Designing an antibody against a bacterial WGR domain

The target was a bacterial WGR domain-containing protein. Its binding site was a lysine-rich surface of strands, loops and helix, with exposed aromatic side chains among the charges.

Target sequence: MAYLEYRDEQSEKFWQINIEGCSHTVTFGRIGTKGQSKTKTFASAEKCEKDAAKLIQSKKAKGYVAPGETPQTKAPAESLLATTLSAA

Starting antibody Fv: VH: QVQLVQSGAEVKKPGASVKVSCKASGYTFTDDEMHWVRQAPGQGLEWMGTIDAENGKPNYAQKFQGRVSMTRDTSTSTVYMELSSLRYEDTAVYYCARMGPEYSSRSNYYSYTALAYWGQGTLVTVSS VL: QSVLTQPASVSGSPGQSITISCTGTSSDDDDESVVSWYQQHPGKAPKLMIYEDSKRPSGVSSRFSGSKSGNTASLTISGLQAEDEADYYCFSYDDKRDYVFGGGTKLTVL

Here is the predicted structure of the unmutated complex.
Amino acid sequence: MAYLEYRDEQSEKFWQINIEGCSHTVTFGRIGTKGQSKTKTFASAEKCEKDAAKLIQSKKAKGYVAPGETPQTKAPAESLLATTLSAA
Amino acid sequence: QVQLVQSGAEVKKPGASVKVSCKASGYTFTDDEMHWVRQAPGQGLEWMGTIDAENGKPNYAQKFQGRVSMTRDTSTSTVYMELSSLRYEDTAVYYCARMGPEYSSRSNYYSYTALAYWGQGTLVTVSS
Amino acid sequence: QSVLTQPASVSGSPGQSITISCTGTSSDDDDESVVSWYQQHPGKAPKLMIYEDSKRPSGVSSRFSGSKSGNTASLTISGLQAEDEADYYCFSYDDKRDYVFGGGTKLTVL
């Protein structure tokens, strides 16, 4: 599971992913709301985890960060990814 | 069964305010987010905002910032939408709608963005 | 400009299939875009027909299907029936406006 935020002068949004078996659920929206969710199911847990890792990396490359981190400090994407994968 | 029951039709003058209520039943009121949507005669649906029933935190569409107030009362499972400084173009049917889970999967709330349950609508007419 | 663009009207004959488009879903990425579809008959509240781009709620006919590709979502109604004549709206998240409805499409069954 990973939770990331993106903030600039116009935007205040979150992006979250939760893995459960062969499925992941992405939730996103304005910080402080429930947001919108979408669940995608994969042929295996391994494929699901690989896709989730790819999405997390893509969000960080776009400037999403864990709460309390800054975009100028390159938060180790690998450590957030490792935490997400190890928690699954 | 989930049910949303709104207050009755209202007639208001320009410059006045209106407060529409939406009473929820058939689910745990504080687990969800209530949306408000309006529809002017012959027009499309327009999203106005949300309120988190648990913490009372609203999120308003930019168009209505400064004129709309959304509140809730957990003791009566009721949300309220108040629109101030009414204009003729505010004449519309006002709906509350619950962002709900996938209907057949009660134990898992996978979808927060589908407005699965709607109130019956409240006609607000702004007329001099 | 409209954030979510739908055709103003579409028409079809009983038994035909039609598709209603919704273009301009707000995000560059599929994982930041979700669409739901609503049917509204005159004088009635809207009814949820499709959620999470392509899923049907219990009780919605399998004649209704949804898809999304890029920033365009589609609602397809097969085997058109007279009762399908209604207004149809897409609904999605927009980074700048939060939630937004498309402008609506009037479906006429001829």
């Amino acid at each position: 599971m990973a939770y990331l935020e993106y903030r600039d002068e116009q935007s205040e949004k979150f992006w979250q992913i939760n893995i459960e078996g062969c499925s992941h659920t992405v939730t996103f929206g304005r910080i402080g709301t429930k947001g919108q969710s979408k669940t995608k199911t994969f042929a295996s847990a391994e494929k699901c985890e690989k896709d989730a890792a790819k999405l997390i990396q893509s969000k960080k490359a776009k400037g999403y960060v864990a709460p309390g981190e800054t975009p100028q400090t390159k938060a180790p994407a690998e450590s957030l990814l490792a935490t997400t994968l190890s928690a699954a | 069964q989930v049910q949303l029951v709104q207050s009755g039709a209202e007639v208001k003058k320009p410059g006045a305010s209106v407060k529409v209520s939406c009473k929820a039943s058939g689910y745990t009121f504080t687990d969800d987010e209530m949306h408000w949507v309006r529809q002017a005669p012959g027009q499309g649906l327009e999203w106005m905002g949300t309120i988190d029933a648990e913490n009372g935190k609203p999120n308003y569409a930019q168009k209505f910032q400064g004129r709309v107030s959304m509140t809730r009362d957990t003791s009566t499972s009721t949300v309220y939408m108040e629109l101030s400084s009414l204009r003729y173009e505010d004449t519309a049917v006002y709906y509350c709608a619950r962002m709900g889970p996938e209907y057949s999967s009660r134990s898992n709330y996978y979808s927060y963005t589908a407005l699965a349950y709607w109130g019956q609508g409240t006609l607000v007419t702004v007329s001099s | 400009q409209s954030v979510l663009t739908q055709p103003a009207s579409v028409s079809g004959s009983p038994g035909q299939s039609i598709t209603i488009s919704c273009t301009g879903t707000s995000s560059d990425d599929d994982d930041e875009s979700v669409v739901s579809w609503y049917q509204q008959h005159p004088g009635k509240a809207p009814k949820l027909m499709i959620y999470e781009d392509s899923k049907r709620p219990s009780g919605v006919s399998s004649r209704f299907s949804g898809s999304k590709s890029g920033n365009t979502a589609s609602l397809t109604i097969s085997g058109l029936q007279a009762e399908d004549e209604a207004d149809y709206y897409c609904f999605s998240y927009d980074d700048k406006r939060d939630y937004v409805f498309g402008g609506g499409t009037k479906l006429t069954v001829l």

All structures and binding effects described here were predicted by computation rather than measured. Residues are numbered sequentially along each chain.

The first mutant, light-chain Ser33 to Pro and Asp98 to Leu, was predicted to compromise affinity severely. The Ser33 backbone had hydrogen-bonded to target Lys38, and Asp98 had formed a salt bridge with target Arg30. Proline constrains the backbone and leucine lacks charge, so both contacts may have suffered, but the mutant could not be placed reliably. The starting design remained the running best.

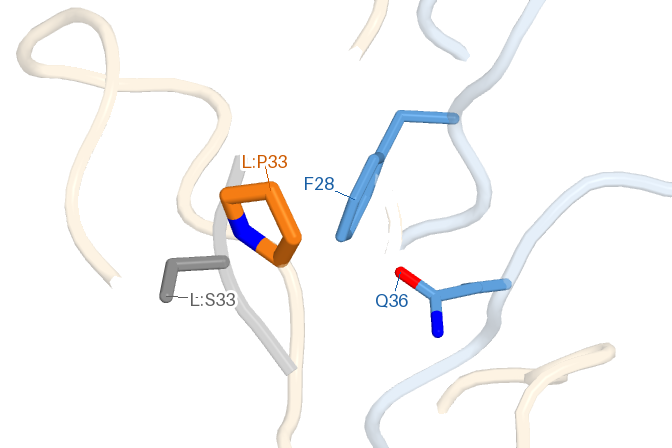
Light-chain Ser33 to Pro is overlaid on the earlier pose near target Phe28 and Gln36, with the old side chain gray, the new orange and target residues blue. Here and below, any dashes link polar atoms that lie close in one sampled model; the text goes by what most predictions agree on, which may be fewer bonds.

Against the running best, heavy-chain Lys57 to Arg with light-chain Asp30 to Ser, Asp31 to Glu and Tyr99 to Asn was predicted to give a far poorer binder. Asp30 had paired with target Lys38, while Asp31 fitted against target Trp15, Leu55 and Lys59. No dependable structure emerged, but serine removed a charge and glutamate may have been too long for that niche.

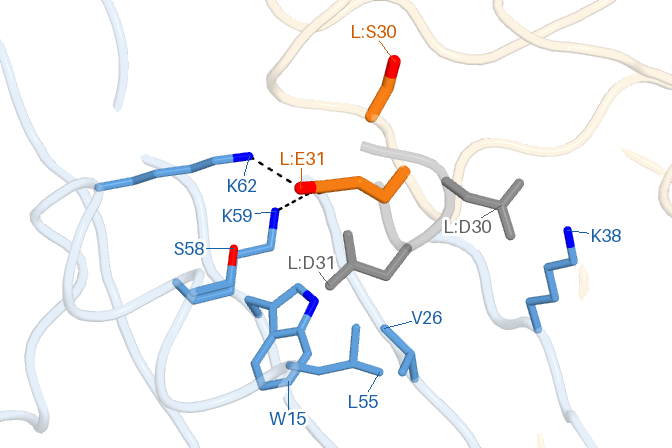
Light-chain Asp31 to Glu and Asp30 to Ser appear with target Trp15, Lys38 and Lys59.

Computed binding after heavy-chain Asp52 to Tyr and light-chain Glu32 to Arg, Ser92 to Asp and Tyr93 to Trp was far worse. Glu32 had bridged target Lys13, Lys59 and Lys62, where arginine would probably be repelled. The new arrangement was uncertain.

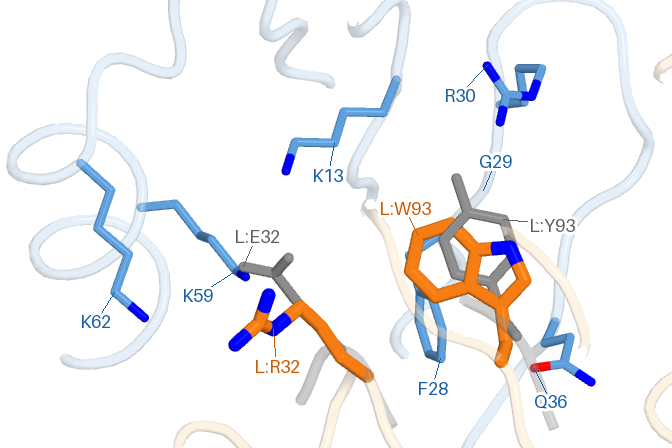
Light-chain Glu32 to Arg and Tyr93 to Trp appear with target Lys13, Phe28 and Lys59.

The mutant combining heavy-chain Thr113 to Tyr with light-chain Val34 to Trp, Asp53 to Tyr and Tyr93 to Asn was expected to be much the weaker binder. Val34 and Tyr93 had both rested on target Phe28 and Gln36, and Asp53 had paired with target Lys38. Crowding, lost packing and lost charge were all plausible causes, with no trustworthy structure to distinguish them.

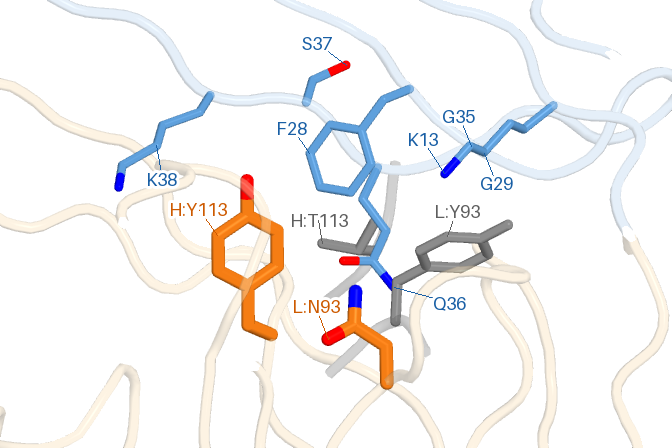
Light-chain Tyr93 to Asn and heavy-chain Thr113 to Tyr appear with target Phe28, Gln36 and Ser37.

Swapping heavy-chain Asp31 to Glu and Lys57 to Thr, with light-chain Asp29 to Gln and Tyr99 to Leu, lowered predicted affinity. Gln29 lost the salt bridges to target Lys59 and Lys62, and Leu99 lost the packing against target Gln36. The antibody shifted, and a new pairing of light-chain Asp28 with target Lys62 apparently did not compensate.

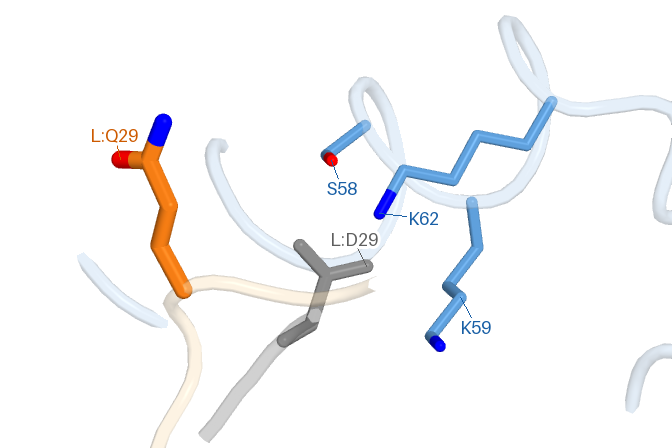
Light-chain Asp29 to Gln appears with target Ser58, Lys59 and Lys62.

Light-chain Asp28 to Tyr, Asp29 to Gln, Asp31 to Glu and Asp53 to Glu were predicted to leave a far poorer binder. Asp28 had made no lasting contact, but the others had engaged target Lys38, Lys59 or Lys62. Both charge and reach may have mattered, although the mutant's placement was unresolved.

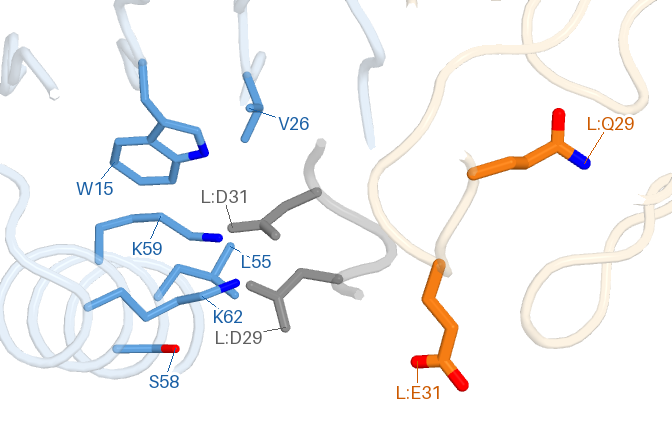
Light-chain Asp31 to Glu and Asp29 to Gln are overlaid on the earlier pose near target Trp15, Lys59 and Lys62.

Modelled binding after heavy-chain Lys57 to Phe and Tyr110 to Leu, with light-chain Asp29 to Trp and Ser33 to Trp, was worse than that of the running best. Neither tryptophan held a contact where the smaller polar residues had engaged target lysines. The antibody moved, and light-chain Asp30 also released target Lys38.

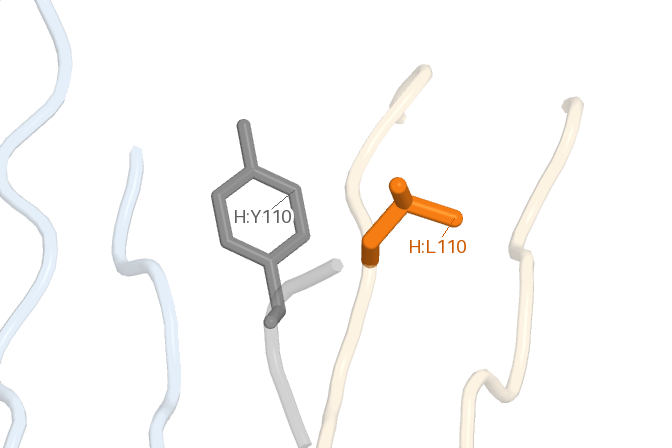
Heavy-chain Tyr110 to Leu appears with the old binder overlaid on the new pose and no target residue near enough to draw.

The mutant with light-chain Glu52 to Val, Tyr93 to His, Asp95 to Thr and Tyr99 to Trp was expected to bind far more weakly. Glu52 had hydrogen-bonded to the backbone of target Thr39, Asp95 had paired with target Lys13, and both tyrosines had lain against target Gln36. Without a credible new structure, no single swap could be blamed.

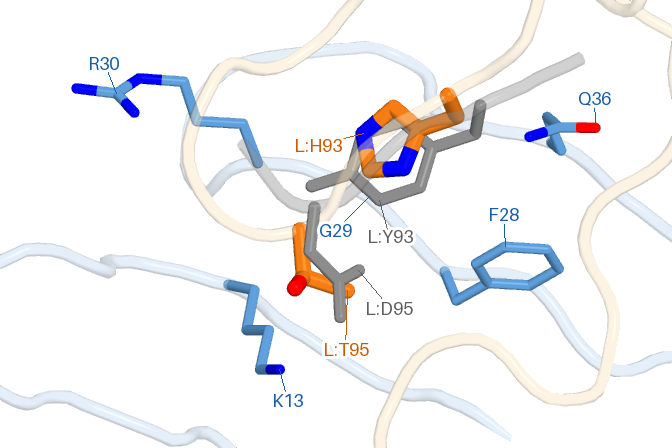
Light-chain Tyr93 to His and Asp95 to Thr appear with target Lys13, Phe28 and Gln36.

Heavy-chain Glu33 to Asp with light-chain Asp98 to Met reduced predicted affinity. Asp33 turned packing against target Lys34 into a salt bridge, while Met98 did the reverse at target Arg30. The antibody also shifted and loosened its hold on target Lys38, so the losses seemingly outweighed the gain.

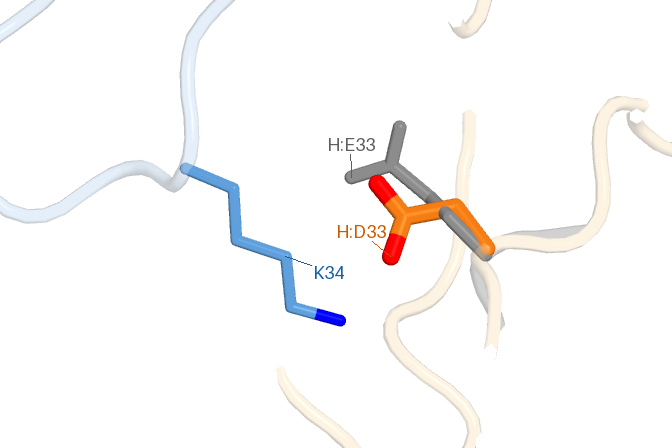
Heavy-chain Glu33 to Asp appears beside target Lys34, with the old binder overlaid on the new pose.

Light-chain Asp30 to Gln and Tyr93 to Leu were predicted to make a poorer binder. Neutral Gln30 only grazed target Lys38, where aspartate had formed a salt bridge. Leu93 still met target Phe28 and Gln36 but no longer reached Gly29, suggesting that a broad ring suited this surface better.

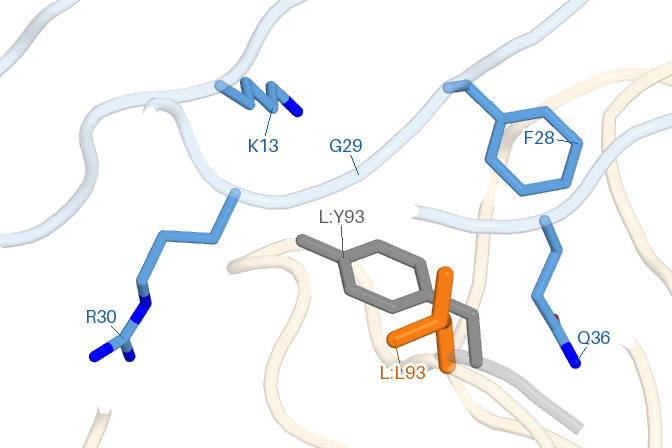
Light-chain Tyr93 to Leu appears with target Phe28, Gly29 and Gln36.

Computed binding after heavy-chain Tyr109 to Ile and light-chain Arg97 to Tyr was better than that of the running best. Neither original residue had made a persistent contact. Ile109 now touched target Thr25, and Tyr97 lay against target Lys13, Phe28 and Gly29, although light-chain Asp95 lost its salt bridge. A neutral ring plausibly suited this basic, partly aromatic patch better than arginine did. Both swaps were carried forward, their separate contributions unknown.

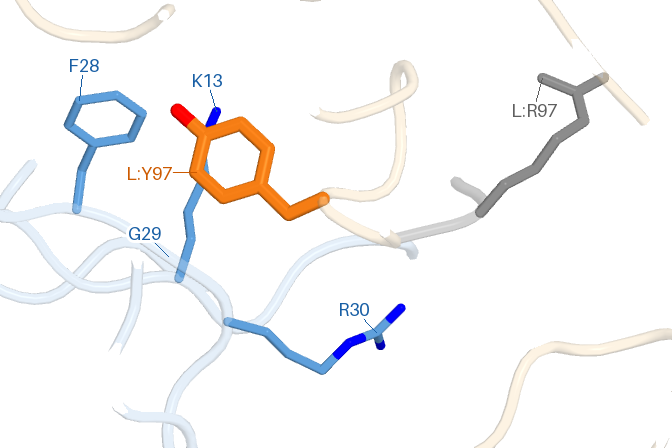
Light-chain Arg97 to Tyr appears near target Lys13, Phe28 and Gly29, with the old binder overlaid on the new pose.

Versus this new running best, heavy-chain Lys57 to Tyr with light-chain Asp29 to Trp, Asp31 to Leu and Lys96 to Asp gave a much weaker predicted binder. Asp29 and Asp31 had both paired with target Lys59, which their hydrophobic replacements could not do. This was a likely cause, though no reliable complex emerged.

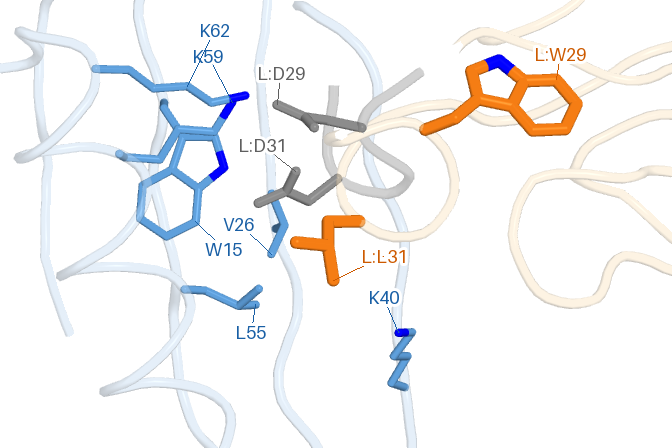
Light-chain Asp31 to Leu and Asp29 to Trp appear with target Trp15, Lys59 and Lys62.

Heavy-chain Asp52 to Glu and Asn59 to Ser, with light-chain Ser33 to Ala and Tyr99 to Leu, sharply compromised predicted affinity. Asp52 had paired with target Lys34, Asn59 had touched target Thr33, and Tyr99 had hydrogen-bonded to the backbone of target Gly35. The new geometry was uncertain, but leucine has no hydroxyl for that last bond.

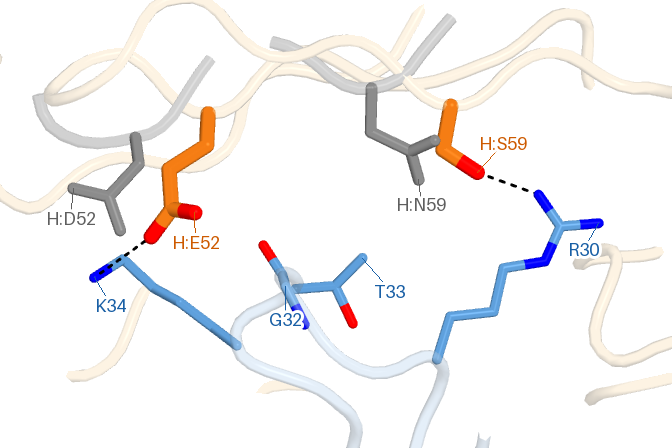
Heavy-chain Asn59 to Ser and Asp52 to Glu appear with target Arg30, Thr33 and Lys34.

Heavy-chain Asp32 to Phe, Glu33 to Asp, Lys57 to Arg and Thr113 to Ser were predicted to make a better binder. Asp33 exchanged packing and a hydrogen bond at target Lys34 for a salt bridge, while the other new residues made little or no contact. The bridge may have helped, but Asp33 and Arg57 had each appeared in a losing mutant, so the accompanying swaps evidently mattered. All four were kept.

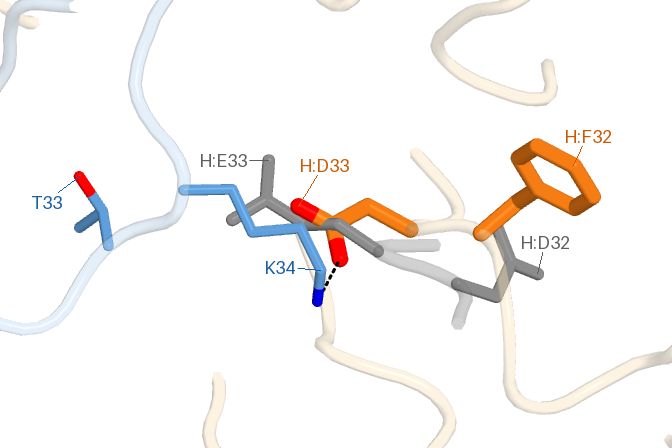
Heavy-chain Glu33 to Asp and Asp32 to Phe appear with target Thr33 and Lys34.

Modelled binding after heavy-chain Pro58 to Ala, Pro101 to Ala and Ala114 to Gly, with light-chain Asp95 to Ser, was better than that of the running best. None of these positions consistently touched the target before or after. Elsewhere, heavy-chain Asp33 traded its salt bridge with target Lys34 for packing and a hydrogen bond to that residue's backbone. The contacts did not clearly explain the gain, and all four swaps were retained.

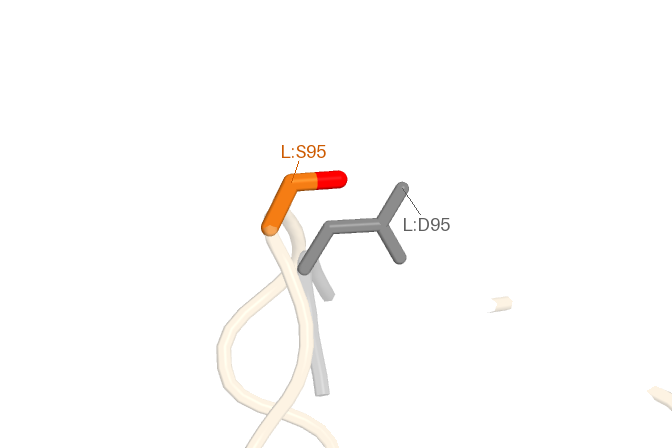
Light-chain Asp95 to Ser appears with no target residue near enough to draw.

This mutant was the best overall, predicted to bind far better than the starting design.

Final sequence: VH: QVQLVQSGAEVKKPGASVKVSCKASGYTFTDFDMHWVRQAPGQGLEWMGTIDAENGRANYAQKFQGRVSMTRDTSTSTVYMELSSLRYEDTAVYYCARMGAEYSSRSNIYSYSGLAYWGQGTLVTVSS VL: QSVLTQPASVSGSPGQSITISCTGTSSDDDDESVVSWYQQHPGKAPKLMIYEDSKRPSGVSSRFSGSKSGNTASLTISGLQAEDEADYYCFSYDSKYDYVFGGGTKLTVL

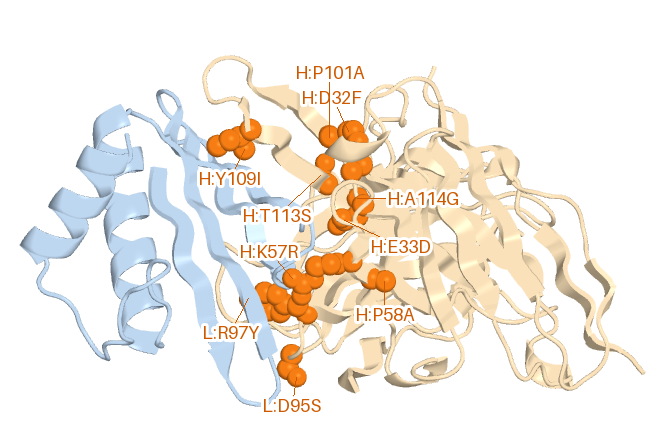
The final complex shows the target in pale blue and the antibody in pale orange, with side chains changed from the start as orange spheres.

The predictions favored acidic side chains facing the target's positive charges. On the light chain, Asp29, Asp31 and Glu32 met target Lys59, Asp30 and Asp53 met target Lys38, and Asp98 met target Arg30. Heavy-chain Asp33, Asp52 and Glu54 gathered around target Lys34.

They also favored close packing over target Phe28 and Gln36, supplied by compact light-chain Val34 and the rings of light-chain Tyr93, Tyr97 and Tyr99, with small light-chain Ser33 beside target Lys38. The changes to avoid were neutralizing, reversing or lengthening the light-chain acids that held target Arg30, Lys38 and Lys59, and replacing light-chain Tyr93 or Tyr99, although these were only tested in combinations. Predicted gains came mostly from positions that had made little contact, with this core left in place.